Student: A tryptophan on one of the target's helices meets all three binding loops of this nanobody. The target is a bacterial RelE/ParE family toxin from a type II toxin-antitoxin system.

Its sequence is: MRVFKTKWFVRYARRERIKDQSLCEAIERAERGMIDADLGGGVIKQRVGRAGRGRSAGYRVLAAYRCGDRAVFLYGFAKNERDNIEDDELATLSEIATGWLTANDQGLMRALDGGFLQEVGYDEEKQDS

The starting nanobody is: EVQLVESGGGLVQPGRSLTLSCAASGFTSRFYEYGWYRQAPGKQRELVAAIDSLGIKYADSVKGRFTISRDNAKNSIYLQMNSLRPEDTALYYCARENLALLPVDAFVWGQGTQVTVSS

Predicted starting complex, target first:
Amino acid sequence: MRVFKTKWFVRYARRERIKDQSLCEAIERAERGMIDADLGGGVIKQRVGRAGRGRSAGYRVLAAYRCGDRAVFLYGFAKNERDNIEDDELATLSEIATGWLTANDQGLMRALDGGFLQEVGYDEEKQDS
Amino acid sequence: EVQLVESGGGLVQPGRSLTLSCAASGFTSRFYEYGWYRQAPGKQRELVAAIDSLGIKYADSVKGRFTISRDNAKNSIYLQMNSLRPEDTALYYCARENLALLPVDAFVWGQGTQVTVSS
Repeated sequence: MRVFKTKWFVRYARRERIKDQSLCEAIERAERGMIDADLGGGVIKQRVGRAGRGRSAGYRVLAAYRCGDRAVFLYGFAKNERDNIEDDELATLSEIATGWLTANDQGLMRALDGGFLQEVGYDEEKQDS
Repeated sequence: EVQLVESGGGLVQPGRSLTLSCAASGFTSRFYEYGWYRQAPGKQRELVAAIDSLGIKYADSVKGRFTISRDNAKNSIYLQMNSLRPEDTALYYCARENLALLPVDAFVWGQGTQVTVSS
């Protein structure tokens, strides 16, 4: 099971202070069948918190997800800003998700090497200095 | 189908200003980063400035002199270039990157507009 962020999500998570640990935990829950919402088209929605806050105070994150294979975080929003996404937004996310879920290992490797994906892990977190 | 059309290039004296414009056709997305890139003769293309839904970035060589902006109503991206120097001479390109896709699918490029800074 491998977990990734797109370029956009890397910037979003940094701005909103969403930690890689929270993203990993959201996918661990999905692997146990605990999916907060299955939006179809390979896209799931999971609740996450920001550093020091917990899930109830936090965010909804959308990922391209295939159980036992991979997850790619695509989008996120704060709970207090919106309840859900629009149908045209979901259609766009589903197209993006299909691309990531059907990518072969070489495609993923090129994306990682070029910085178009970042793999989620605890070593992803940088020191404040 | 999306197209990017640059305009506003020209010949100017050192210390003067120019504004580059990029008209983008089609609908936009929160995942798009719009950027200005430049290529001087004999050099590689380099990022000048970029703007997306999350922020703005600049090359160190243009910070404080150039300003990127976006008009969503006109679907246009601008580069205000102040205090121009001869080393700013280059072909300037507008580009759009989809920050959510693989690189081969991610970029759309304009044709470029020439900026020449000379006495």

What surrounds that tryptophan?

Tutor: That is Trp8, with the target's positive Lys7 and Arg11 beside it and a nonpolar surface nearby that includes Leu74, Ile96 and Trp100. Numbering runs sequentially along each chain, without an antibody scheme. The structures are computed, so every effect on binding is a prediction rather than a measurement.

Student: What do K57S in the binder's CDR2 and A100F in CDR3 do together?

Tutor: Predicted binding is weaker than for the start. Originally, Lys57 sits near the like-charged target Arg11, while Ala100 rests against target Ile96 and hydrogen-bonds through its backbone to target Trp100. The mutant cannot be placed reliably. Phenylalanine may be too bulky, but neither mutation can be blamed alone.

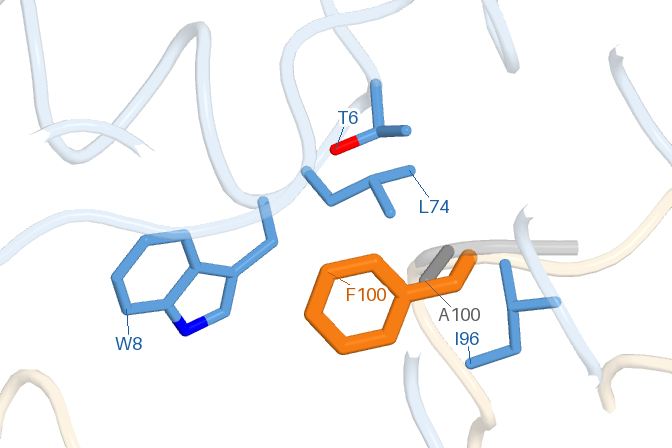
A100F is shown near target Thr6, Trp8, Leu74 and Ile96, with the old side chain gray, the new one orange and target residues blue. Only one of the repeated predictions is pictured each time, with dashes for its possible hydrogen bonds; the text follows the consensus of the predictions, so the two can differ.

Student: What about S53V in CDR2?

Tutor: Predicted affinity is about the same, so the start stays. Serine hydrogen-bonds to target Trp8, whereas valine only grazes Trp8 and Arg15. That bond seems to contribute little.

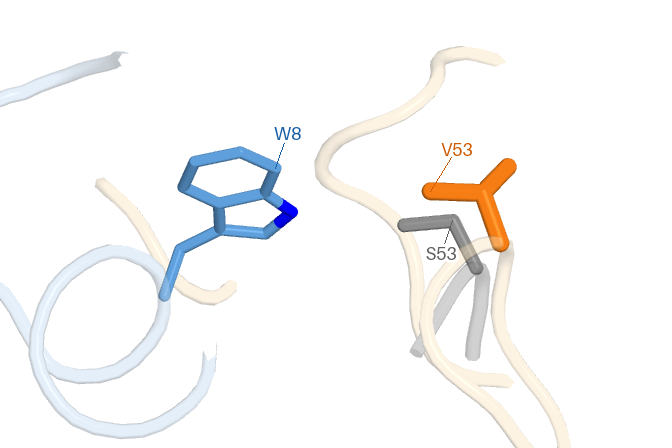
S53V is shown beside target Trp8.

Student: And P103I in CDR3?

Tutor: It is computed to be neutral and is not kept. Isoleucine lies against target Phe116 as proline does, but the pose shifts. Binder Phe31 trades target Trp8 and Ile96 for Glu89, and binder Glu33 loses its salt bridge to target Arg11.

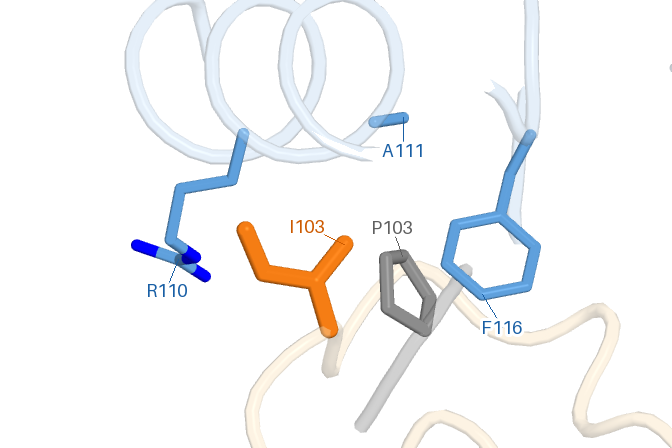
P103I is shown with target Arg110, Ala111 and Phe116.

Student: How does D52L in CDR2 fare?

Tutor: It is expected to hurt. Aspartate forms a salt bridge with target Arg11, and with leucine no dependable binding arrangement emerges. The cause could be the lost charge or a greasy side chain placed beside arginine.

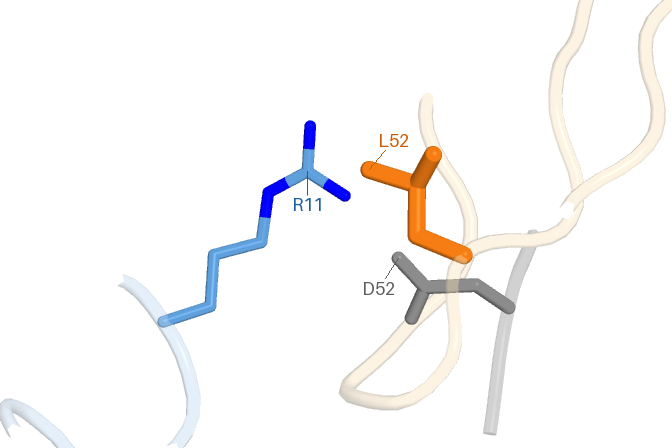
D52L is shown next to target Arg11.

Student: What happens with A106S in CDR3?

Tutor: Predicted binding hardly changes, and the start remains the best design so far. Alanine has no consistent target contact, and serine merely brushes target Phe116, so its hydroxyl apparently finds little to do.

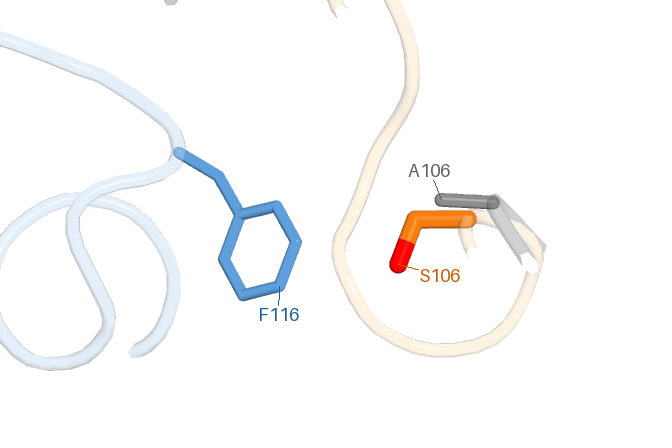
A106S is shown near target Phe116.

Student: Suppose CDR3 takes both L99Y and A100L?

Tutor: Predicted affinity holds roughly level, so neither is kept. Leu99 makes backbone-to-backbone hydrogen bonds with target Lys7 and Trp8 and leans on Trp8 and Arg11. Tyrosine touches Lys7 and Trp8 without those bonds, while Leu100 adds contact with target Thr6 and Leu74. CDR1 contacts also rearrange, so gains and losses may cancel.

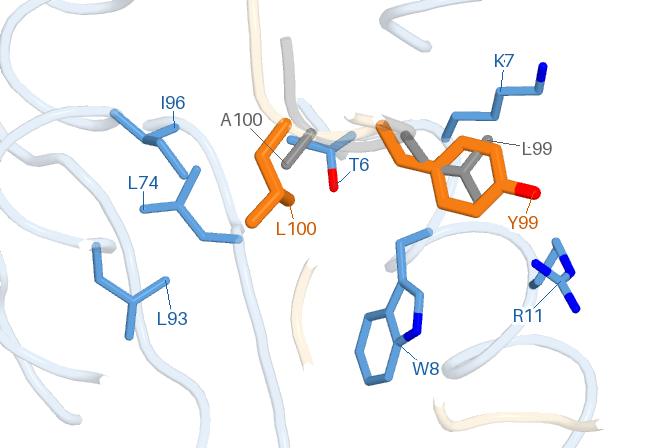
L99Y and A100L are shown among target residues including Lys7, Trp8, Leu74 and Ile96.

Student: What of L54G in CDR2 with L101F in CDR3?

Tutor: The pair is computed to be unfavorable. In the start, Leu54 nestles against target Trp8, Arg11 and Tyr12, and Leu101 against target Ile96. The mutant gives no trustworthy complex. Glycine removes a packing side chain and phenylalanine adds bulk, and either could be responsible.

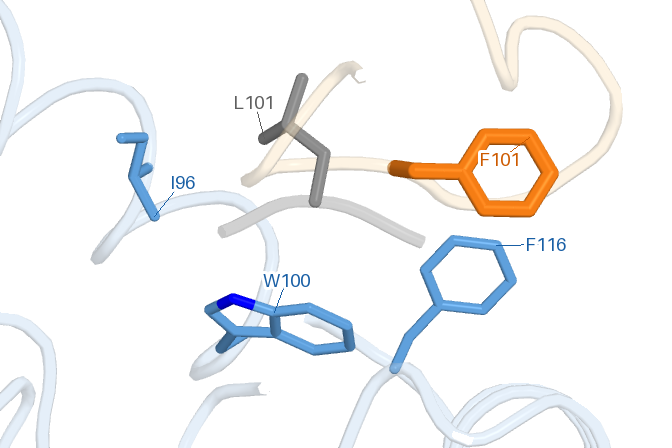
L101F is shown with target Ile96, Trp100 and Phe116.

Student: And L101A alone?

Tutor: Predicted affinity increases greatly, making this the best design so far. Leucine presses on target Ile96, whereas alanine only skims Ile96, Trp100 and Phe116. However, binder Leu102 now reaches target Gly99, and binder Pro103 reaches target Ala111. A smaller residue plausibly lets CDR3 settle better, outweighing the contacts lost between binder Phe31 and target Ile96, and between binder Ser53 and Leu54 and target Trp8.

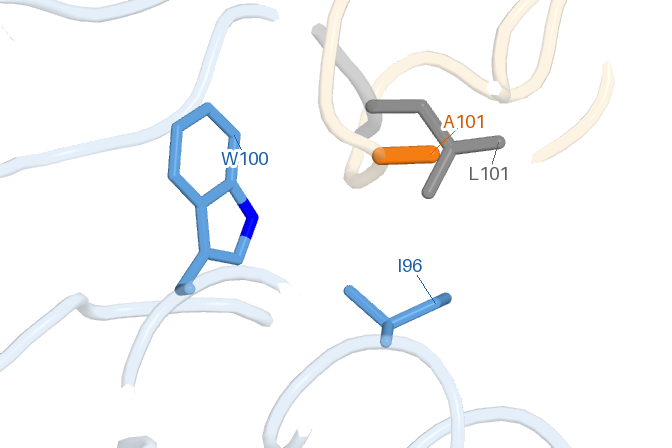
L101A is shown beside target Ile96 and Trp100.

Student: With Ala101 carried forward, what does A100L do?

Tutor: Predicted binding is essentially unchanged, so alanine stays. Here binder Ala100 touches target Thr6 and Ile96. Leucine keeps Ile96 and the backbone bond to target Trp100, and reaches Trp8 and Leu74, but gives up Thr6. Binder Phe31 also leaves Trp8, so this looks like an exchange of contacts.

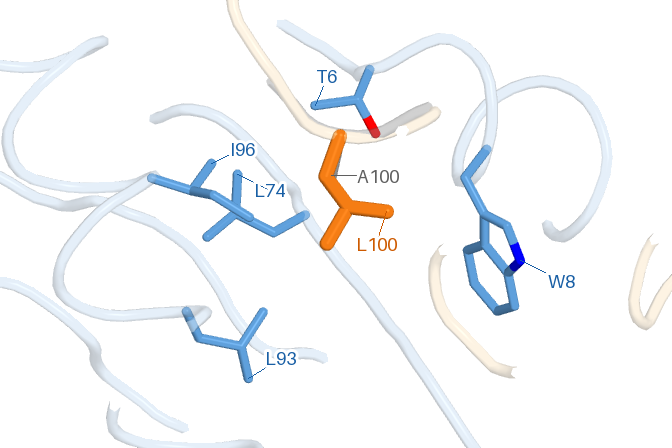
A100L is shown with target Thr6, Trp8, Leu74, Leu93 and Ile96.

Student: How does A100I compare?

Tutor: Predicted binding is stronger, and Ile100 joins Ala101 in the best design so far. Isoleucine retains alanine's contacts with target Thr6, Ile96 and Trp100 while adding Trp8 and Leu74, with nothing lost elsewhere. It branches closer to the backbone than leucine, which probably suits the shape of this largely nonpolar patch.

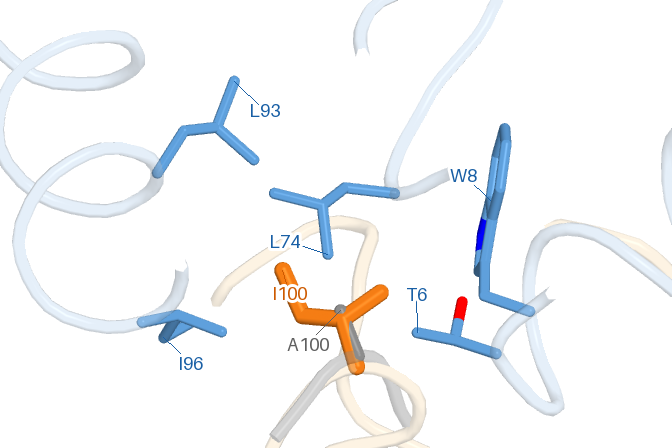
A100I is shown amid target Thr6, Trp8, Leu74, Leu93 and Ile96.

Student: What about S29L in CDR1 with V104G in CDR3?

Tutor: Together they are computed to be neutral and are not adopted. Unlike serine, Leu29 reaches target Glu89 and Thr92, while position 104 makes no lasting contact either way. Among other shifts, binder Arg30 moves its salt bridge from target Glu89 to Glu81, and binder Leu99 loses target Arg11, perhaps offsetting the new packing.

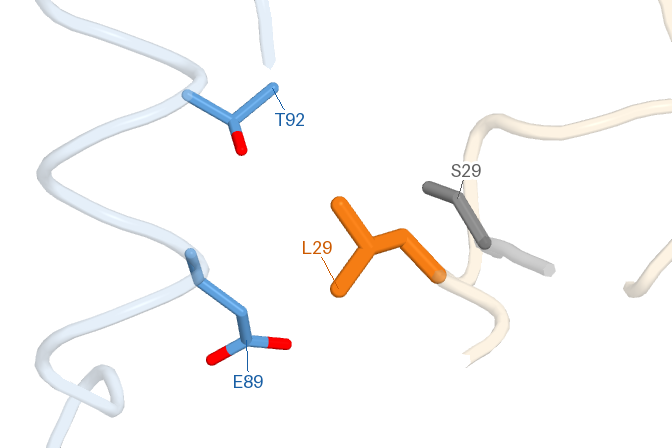
S29L is shown near target Glu89 and Thr92.

Student: And R30M in CDR1 with L99T in CDR3?

Tutor: Predicted affinity decreases. Methionine still lies against target Tyr75 but lacks Arg30's hydrogen bonds to Tyr75 and Trp8 and its salt bridge to Glu89. Thr99 preserves the backbone bonds and Trp8 contact, yet loses leucine's packing against target Lys7 and Arg11. Either the polar or the packing losses could matter.

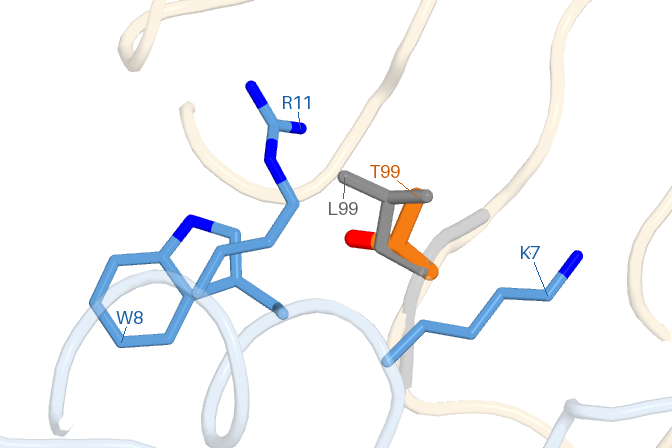
L99T is shown with target Lys7, Trp8 and Arg11.

Student: What does S29F do?

Tutor: This mutation is expected to hurt. Neither serine nor phenylalanine holds a target contact, but their neighbors change. Binder Arg30 loses its backbone bond to target Trp8 and its packing against Tyr75, while binder Phe31 picks up target Asp88 and Glu89. The ring may disturb how CDR1 sits without contributing anything itself.

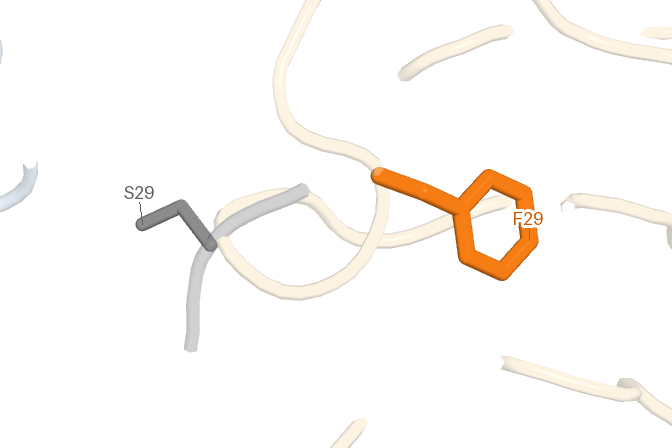
S29F is shown with the old binder laid onto the new pose and no target residue near enough to draw.

Student: Back in CDR3, what about A101M?

Tutor: Predicted binding is far weaker. Methionine packs against target Ile96, as the original leucine does, where alanine makes only glancing contact. This supports the inference that a large side chain here keeps the loop from seating well.

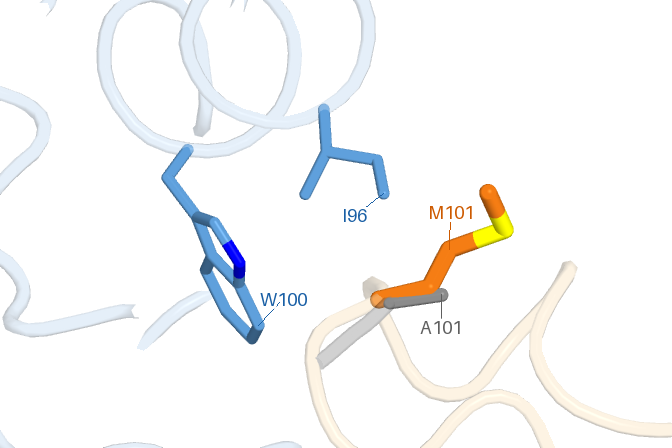
A101M is shown beside target Ile96 and Trp100.

Student: How does S29L fare when paired with D52S?

Tutor: The pair is computed to be favorable, and both enter the best design so far. Leu29 gains contact with target Thr92, while Ser52 gives up the salt bridge to target Arg11 and has no stable partner. Binder Phe31 also reaches Thr92, and binder Arg30 meets target Arg82 but loses its backbone bond to Trp8. Neither mutation appears alone, so the credit cannot be divided. The salt bridge is evidently dispensable here, which suggests that D52L suffers from leucine itself.

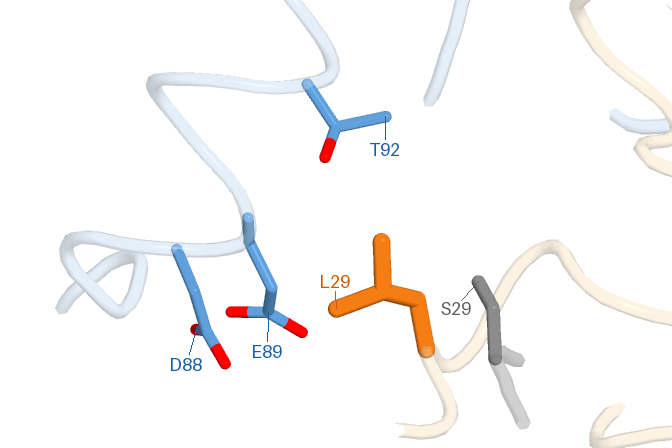
S29L is shown with target Asp88, Glu89 and Thr92.

Student: From there, what does F31Y in CDR1 change?

Tutor: Predicted affinity barely moves, so phenylalanine stays. Both rings sit against target Trp8 and Leu93, with tyrosine exchanging Thr92 for Tyr75. Either aromatic side chain seems to serve.

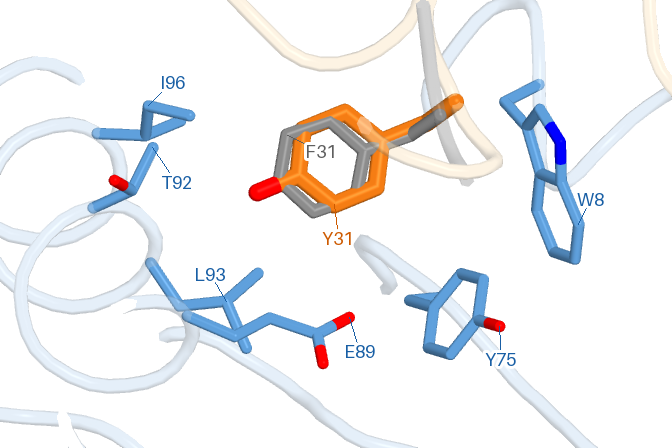
F31Y is shown among target residues including Trp8, Tyr75, Thr92 and Leu93.

Student: And S53R?

Tutor: It is expected to make little difference and is not kept. Serine's hydrogen bond to target Trp8, present again in this design, gives way to a faint contact with target Arg15. As with valine, the position appears tolerant.

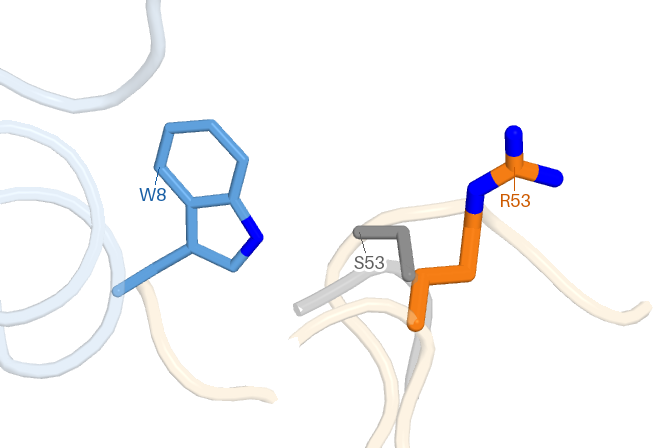
S53R is shown next to target Trp8.

Student: What happens when F31L accompanies L99T?

Tutor: Predicted affinity decreases sharply. Leu31 keeps target Trp8 and Leu93 and swaps Thr92 for Tyr75. Thr99 keeps its backbone bonds but no longer packs against target Lys7. These modest changes do not explain so large a drop. Both smaller side chains may cover Trp8 less well, but their effects cannot be separated.

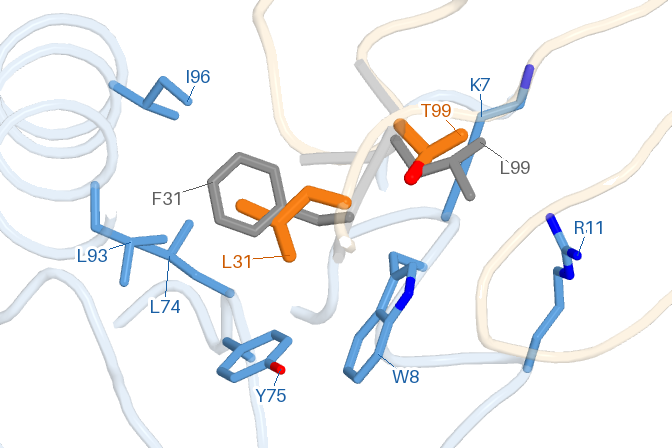
F31L and L99T are shown with target residues including Lys7, Trp8, Tyr75 and Leu93.

Student: Which design comes out best overall?

Tutor: The one carrying S29L, D52S, A100I and L101A. Its predicted binding is far stronger than the start's, and its interface is modeled with confidence.

Its sequence is: EVQLVESGGGLVQPGRSLTLSCAASGFTLRFYEYGWYRQAPGKQRELVAAISSLGIKYADSVKGRFTISRDNAKNSIYLQMNSLRPEDTALYYCARENLIALPVDAFVWGQGTQVTVSS

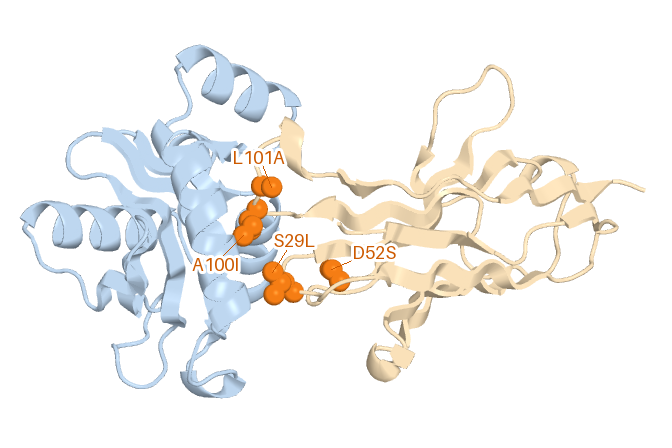
The whole final complex is shown with the target pale blue, the binder pale orange and the side chains that differ from the start as orange spheres.

Student: So what does this target want from a binder?

Tutor: The predictions favor a closely fitted CDR3. The clearest preferences are a small alanine at binder position 101 and isoleucine at 100, against target Thr6, Trp8, Leu74 and Ile96. Binder Leu102 and Pro103 extend the nonpolar contact to target Trp100 and Phe116, while binder Leu99 pairs its backbone with target Lys7 and Trp8.

Elsewhere, the favored design surrounds target Trp8 with an aromatic ring at binder position 31 and leucine at 54, and keeps binder Arg30 against target Tyr75. Binder Glu33 and Glu97 form salt bridges with target Arg11 and Lys7, though no mutant tests them. Leucine at binder position 29 and serine at 52 are favored as a pair, and position 53 tolerates variety.

The predictions argue against long side chains at binder position 101, phenylalanine at 29 and leucine at 52. Shrinking residues 31, 54 or 99, replacing Arg30 or putting phenylalanine at 100 also looks risky, although that evidence comes only from paired mutations.